# Minibinder mutants against a response regulator receiver protein

The target was a response regulator receiver:transcriptional regulatory protein from Oxalobacteraceae, possibly a single domain of it.

Target sequence: MDEPAILVVDDSVDDIETVHVAASRAGVTLPIISVLDADAALRRLDGAAAGTFAFMLLDFNLPGVDGLTFLRQVRQHPVHARLPVVVLTASVNPRDRAAFLAAGADAFHVKTVRLEECLATLTAIFKHWPAPVAAS

Starting binder sequence: SPFIEFLLKFPPEEAERIIDLVSLELAKQARKFAEEKGVDLEELYRALRKMYIETMETLREVRKERQ

This is the structural model for those sequences.
């Protein structure tokens, strides 16, 4: 009831599998709700009270509506405008980083193709952003 | 546990890599299973995460006992 979920917005099932392993490595036992596009993400947000999500992990390249456009929609959301948003993307373009931060992303991280680097980055994200520590 | 005894044969970094690779494969099979049987994938992933965490805790405790 009082435990929040983590919302993951990423169109790659392989990325979502990697997120699961990184969350394991970080000791995260909270629910992780994964959606494959911006429309599904908005439906989850529209149906959720404030505090339902601890933070959002957002991929830059979503089908249909790009991640930057979606972030702007989140920041205008009547309930979730202050939801922490961490962007993870393959783009190394400094203009993308600047654009996401200007649009209100709380953090921006580059996703690499090397599994160990990707896991390390995701593990650090899951250790840093607020999540209740579950009793074992 | 035979799995714990196997993992103890490796340095901690290598044992963790083995667990990471096994966990990634389990996540792939869990997705396929959930799609076939209509099982809640989030619950299945959450259970797998708890199993990962317990395995690492057990390894840490056994190593501590054997030092």

All structures and binding outcomes described here were computationally predicted, not measured.

Mutant 1. R17W+D20Q underperformed the starting design, the initial reference, in silico. Binder D20, in helix 2, had packed against target V21 and L119 and formed a salt bridge with target R25, despite lying near the like-charged target E116. Q20 hydrogen-bonded to R25 and E116 but gave up the salt bridge and the V21 contact, which may have cost more than it gained. Binder position 17 made no steady contact before or after. Neither edit was kept.

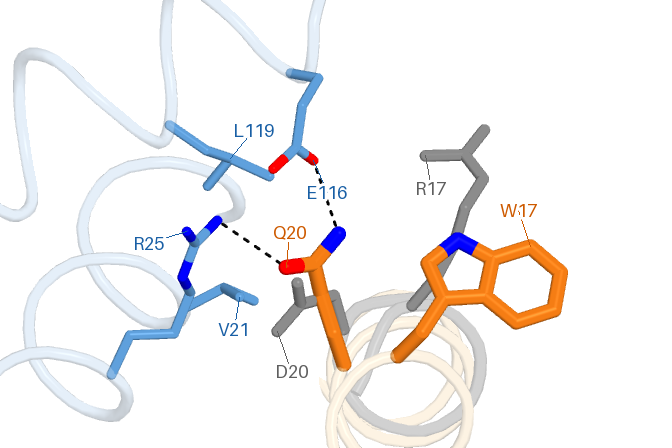
D20Q and R17W near target V21, R25, E116 and L119, with old side chains in gray, new ones in orange and target residues in blue. Only one of the repeated predictions is pictured each time, with dashes for its possible hydrogen bonds; a bond that most other predictions lack is treated as absent in the text.

Mutant 2. A27L+Y45R+R49N gave stronger predicted binding and became the reference. In helix 2, binder L27 met target E17 and H20 as alanine had, but with more nonpolar surface. In helix 3, R45 took over the tyrosine's packing on target H20. Binder R49 had spread across target H20, A23, S24 and I32 and hydrogen-bonded to the backbone of V28 and L30; the shorter N49 kept the V28 bond and added one to S24. Elsewhere, binder R31 gained a salt bridge with target D14, while binder R46 lost its bonds to target E3 and the T29 backbone. A closer overall fit was plausible, but no single edit could be credited.

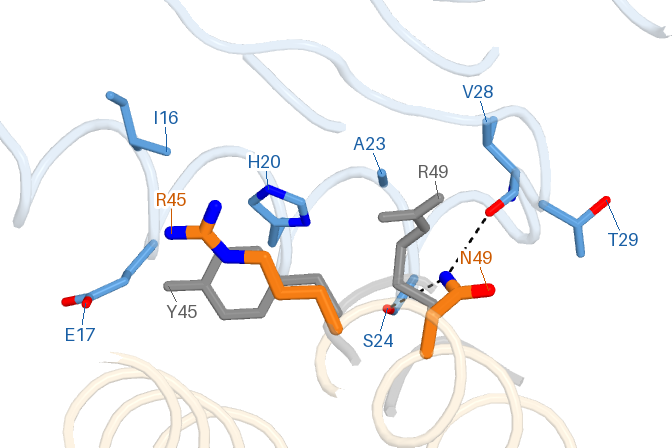
R49N and Y45R near target H20, A23, S24 and V28.

Mutant 3. E16Q+M56A outperformed the reference in silico and replaced it. Binder Q16, in helix 2, still packed on target R25 but lacked the glutamate's salt bridge, which was therefore apparently dispensable. Position 56 in helix 3 had no steady target contact as either residue. The contacts did not explain the gain.

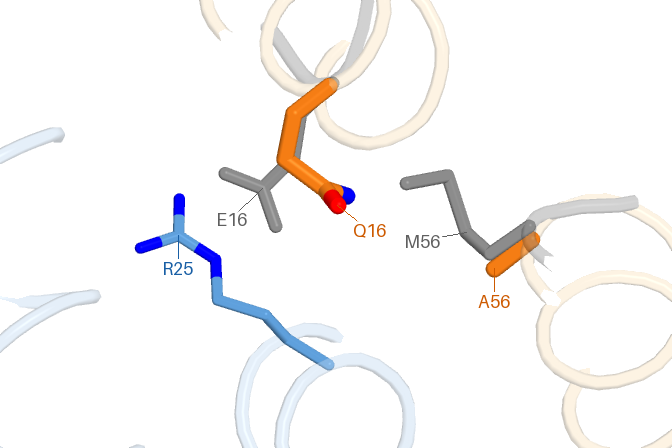
E16Q and M56A, with target R25.

Mutant 4. Predicted binding was much weaker for R45T+N49D+Y52E, which was discarded. No reliable binding mode emerged. In the reference, these helix 3 residues had packed on target H20 (R45), hydrogen-bonded to target S24 and V28 (N49), and lain against target S24 and R25 (Y52). Aspartate cannot donate a hydrogen bond as asparagine does, and glutamate lacks tyrosine's flat ring, so several losses may have combined.

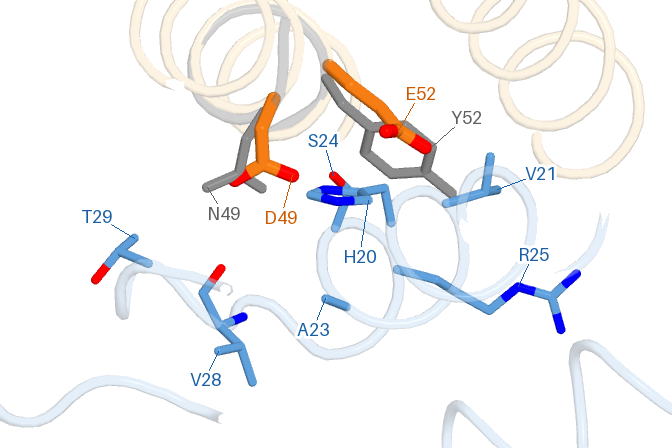
N49D and Y52E overlaid on the reference pose, near target S24, R25 and V28.

Mutant 5. K28R+E54A+R60E outperformed the reference in silico, and all three edits were carried forward. Binder K28, in helix 2, had packed on target E17, whereas R28 only grazed target D14 and E17. Positions 54 and 60 in helix 3 had no steady target contact in either form. Arginine suits an acidic neighborhood, but so does lysine, and these faint contacts left the improvement unexplained.

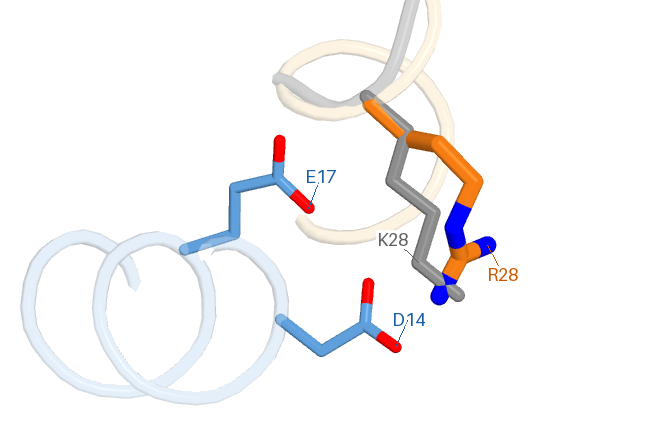
K28R beside target D14 and E17.

Mutant 6. P2A+K9Q+S23A left predicted binding essentially unchanged, and the reference stood. Binder S23, in helix 2, had only brushed target V21, while A23 packed against it. A methyl group suits a valine neighbor, but no net benefit appeared. The two helix 1 positions had no steady contact before or after.

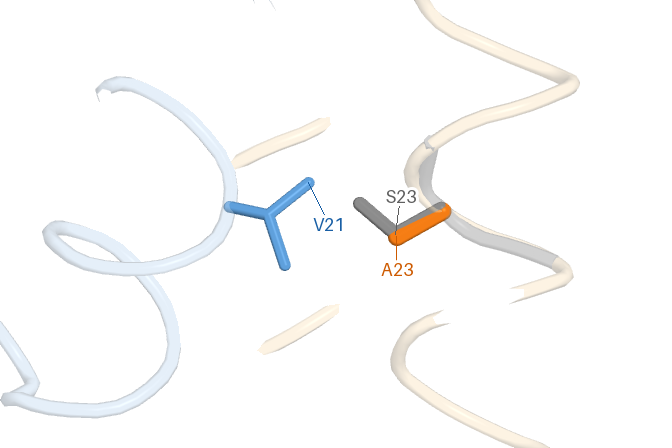
S23A beside target V21.

Mutant 7. Q16E+N49R+Y52A underperformed by a wide margin in silico and was dropped. The binder could not be placed with confidence. Its Q16 had only lightly touched target R25, and N49 had hydrogen-bonded to target S24 and V28. Because E16 and R49 had both been accommodated in the starting design, removal of the Y52 ring from target S24 and R25 was the likeliest cause, though it was not isolated.

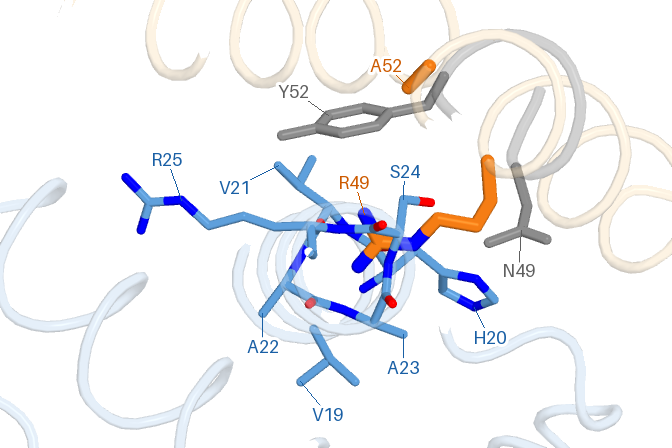
N49R and Y52A overlaid on the reference pose, near target H20, A23, S24 and R25.

Mutant 8. P2A+S23A+K50I performed on a par with the reference in silico and was not adopted. Binder A23 again packed on target V21, and positions 2 and 50 made no steady contact with either side chain. A salt bridge appeared between binder R17 and target E116 without evident advantage.

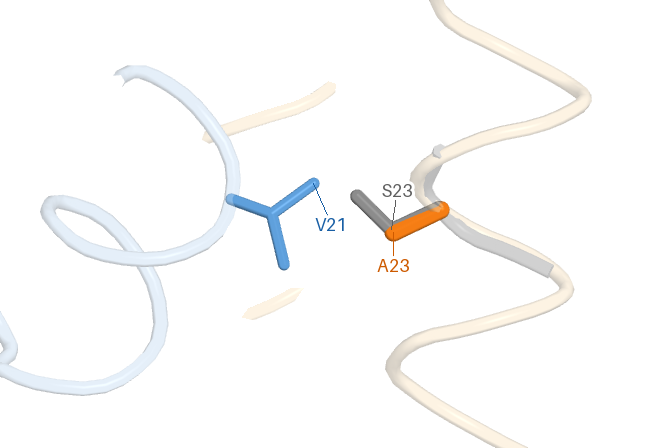
S23A with target V21.

Mutant 9. With S23L+R31K+Y52L, predicted binding was far weaker, and the edits were rejected. The model gave no dependable complex. Binder R31, in helix 2, had packed on target V13 and formed salt bridges with target D14 and E17; lysine keeps the charge but lacks the broad guanidinium group suited to spanning carboxylates. Leucine at binder 23 may have crowded target V21, and at 52 it removed the ring from target S24 and R25. These effects could not be separated.

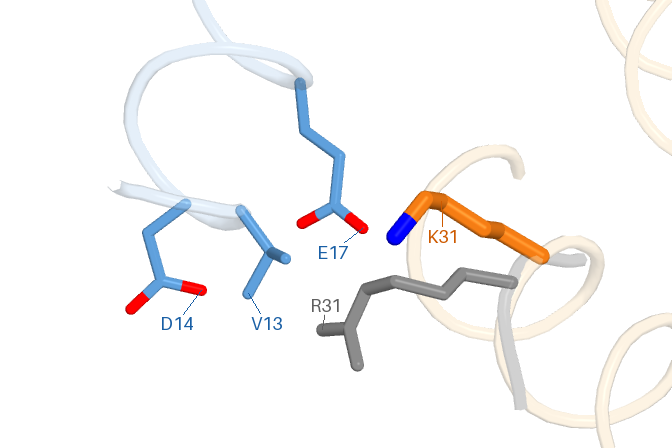
R31K overlaid on the reference pose, near target V13, D14 and E17.

Mutant 10. S23A+K64R made no appreciable difference to predicted binding, so the reference was retained. Binder A23 packed on target V21, while position 64 in helix 3 remained without steady contact. Binder R17 paired with target E116, and binder D20 no longer sat near that like charge. Neither seemingly favorable shift produced a net gain.

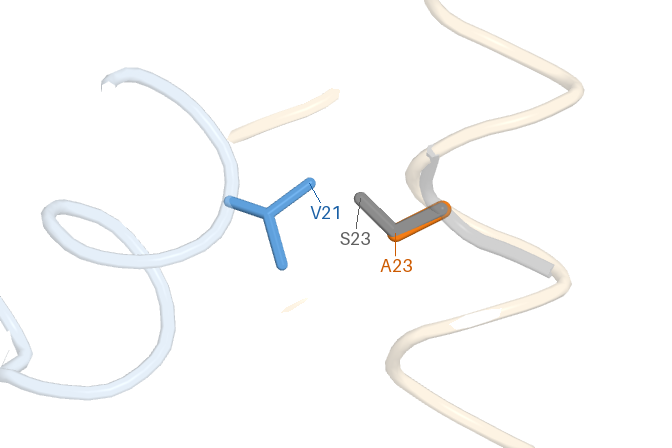
S23A next to target V21.

Mutant 11. L24I+R45K+Y52H substantially underperformed in silico and was set aside. Its position on the target was uncertain. Binder L24, in helix 2, had nestled among target E17, V21 and L115, and isoleucine, branching nearer the backbone, may have fitted that surface poorly. The mutant also altered the side chains lying on target H20 (R45) and on target S24 and R25 (Y52), so the cause remained open.

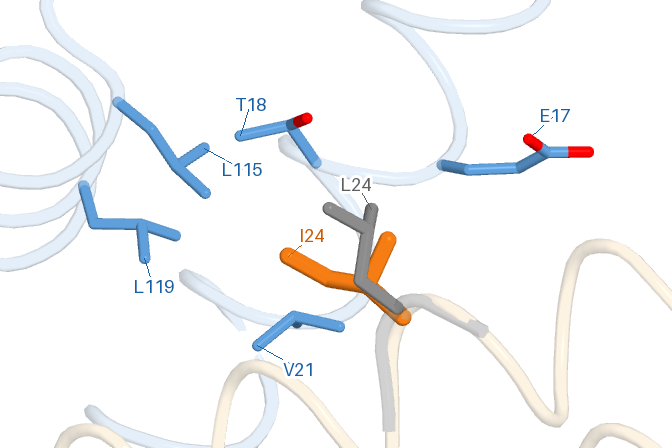
L24I among target E17, T18, V21, L115 and L119.

Mutant 12. Predicted binding was much weaker with R31H+R45K, and neither edit was kept. Binder K45 still packed on target H20, but H31 made no steady contact, giving up the packing on target V13 and the salt bridges with target D14 and E17. Histidine is shorter than arginine and mostly uncharged, so position 31 probably accounted for much of the loss, although an effect of K45 was not excluded.

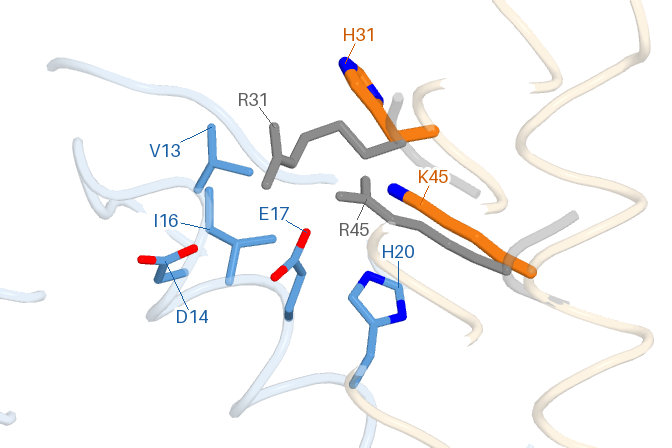
R45K and R31H near target V13, D14, E17 and H20.

Mutant 13. D20P+L24R+R45N fell far below the reference in silico and was discarded. No credible pose was obtained. Proline removed the carboxylate that had paired with target R25 and could have distorted binder helix 2. R24 brought a charge to the site facing the nonpolar target V21 and L115, and N45 may have been too short to cover target H20.

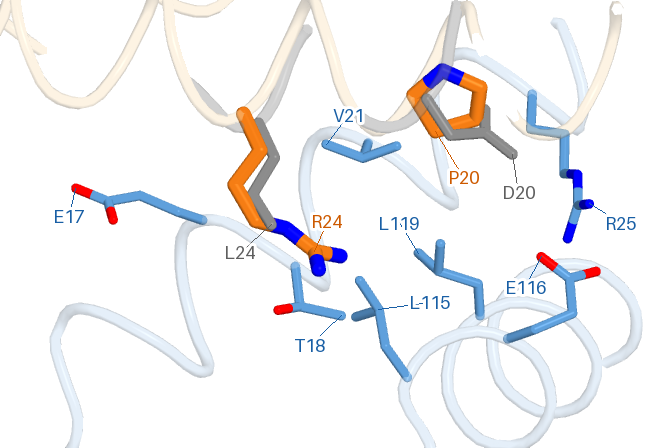
L24R and D20P overlaid on the reference pose, near target V21, R25, L115 and L119.

Mutant 14. S23A+F33Y matched the reference in silico and did not replace it. Binder A23 once more packed on target V21, and neither aromatic residue at helix 2 position 33 steadily contacted the target. Serine and alanine thus appeared interchangeable at position 23.

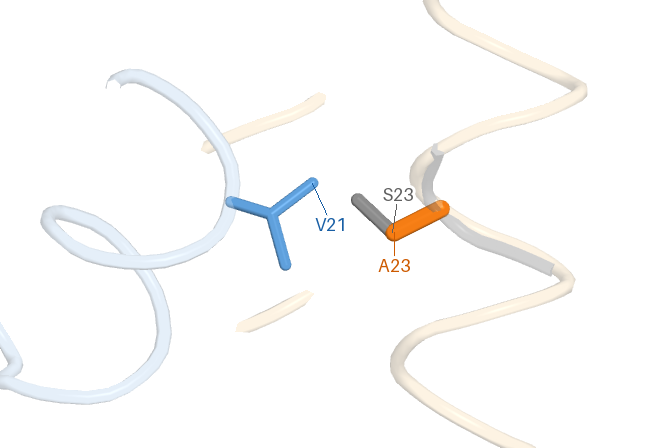
S23A alongside target V21.

Mutant 15. D20V+L27I+R31N gave far weaker predicted binding and was not retained. The binder had no convincing placement. V20 could not form a salt bridge with target R25, nor N31 with target D14 and E17, and I27 changed the shape presented to target E17 and H20. Losing both charged anchors of helix 2 was a plausible explanation, perhaps compounded by the lower helix propensity of the new residues.

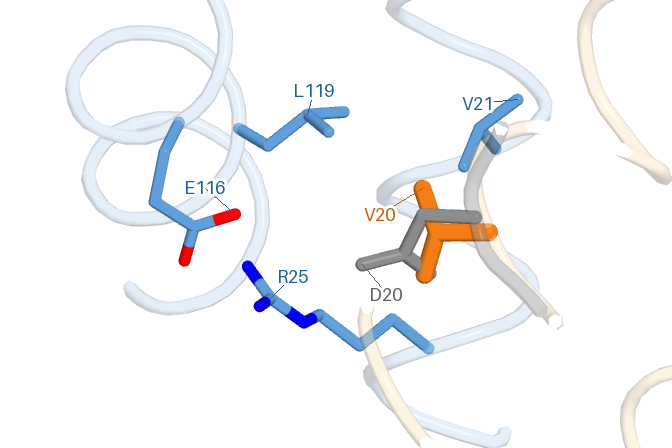
D20V overlaid on the reference pose, near target V21, R25, E116 and L119.

Mutant 16. D20P+S23I+L24I underperformed heavily in silico, leaving the reference in place. The docking arrangement was again unresolved. All three original binder residues had faced target V21, with D20 also paired to target R25 and L24 packed on target L115. A proline followed by two β-branched residues may have disturbed both the helix and its fit.

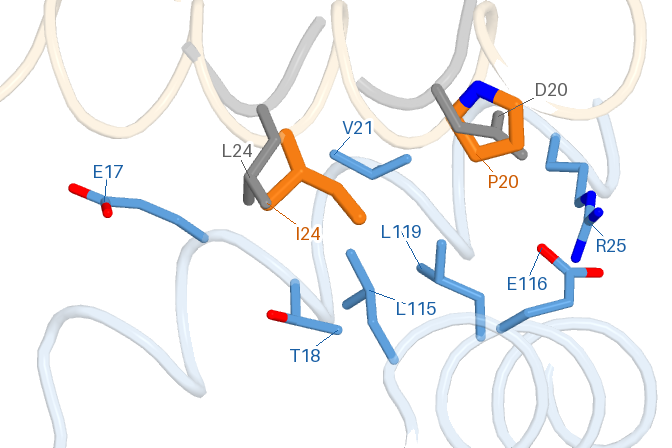
L24I and D20P overlaid on the reference pose, near target V21, R25, L115 and L119.

Mutant 17. For L27H+N49H+Y52H, predicted binding was much weaker, and the edits were dropped. Yet the contacts largely persisted: binder H27 packed on target E17 and H20, H49 hydrogen-bonded to target S24 and the V28 backbone, and H52 lay on target S24 and R25. Binder S23 and R31 even gained packing on target V21 and E17, respectively. The contacts did not account for the loss, though histidine offers less nonpolar surface than leucine or tyrosine.

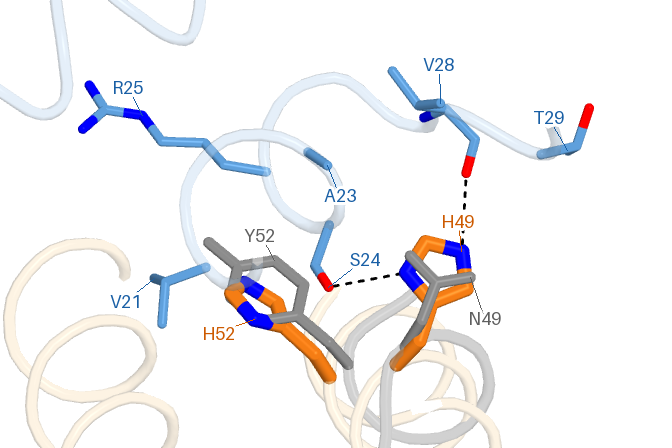
N49H and Y52H near target S24, R25 and V28.

Mutant 18. R28P+Y52A greatly underperformed the reference in silico and was rejected. No trustworthy complex was predicted. Binder R28 had only skimmed target D14 and E17, but proline there could have kinked helix 2 between the contact residues L27 and R31. Alanine at 52 again took the ring away from target S24 and R25. Either edit might have sufficed.

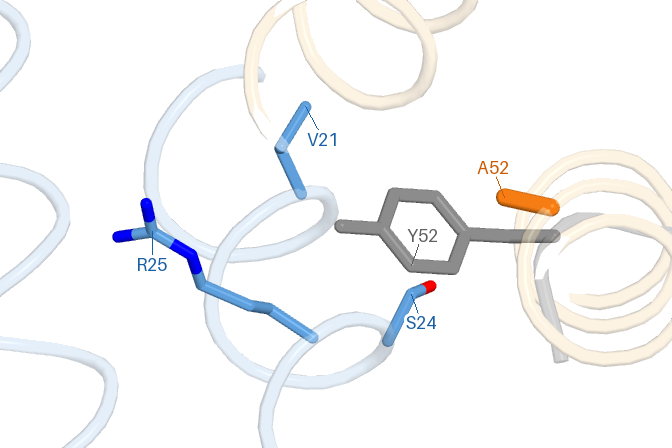
Y52A overlaid on the reference pose, near target V21, S24 and R25.

The best design overall was mutant 5, which carried E16Q+A27L+K28R+Y45R+R49N+E54A+M56A+R60E. Its predicted binding was far stronger than that of the starting design, and its interface was modelled with confidence, with the salt bridge between binder R46 and target E3 present again.

Final binder sequence: SPFIEFLLKFPPEEAQRIIDLVSLELLRQARKFAEEKGVDLEELRRALNKMYIATAETLEEVRKERQ

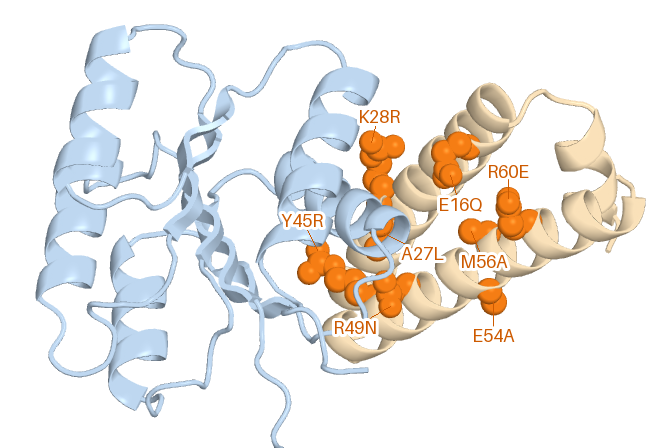
The final complex, with the target in pale blue, the binder in pale orange and side chains that differ from the start as orange spheres.

For this target, the predictions favored a helix 2 with nonpolar packing between two charged anchors. Binder D20 supplied an acid for target R25, and R31 a long basic side chain for target D14 and E17. Between them, L24 lay on target V21 and L115, and L27 on target E17 and H20. On helix 3, the favored set was R45 against target H20, R46 paired with target E3, a small amide at 49 for target S24 and the V28 backbone, tyrosine at 52 over target S24 and R25, and I53 on target G27. Binder position 23 accepted serine or alanine, and position 16 needed no charge.

The predictions disfavored losing either helix 2 anchor, placing proline in that helix, putting bulky residues at 23, and exchanging L24 or L27 for β-branched or polar residues. Every mutant lacking Y52 had far weaker predicted binding. Since edits were always made in combination, these preferences remained inferences about individual positions.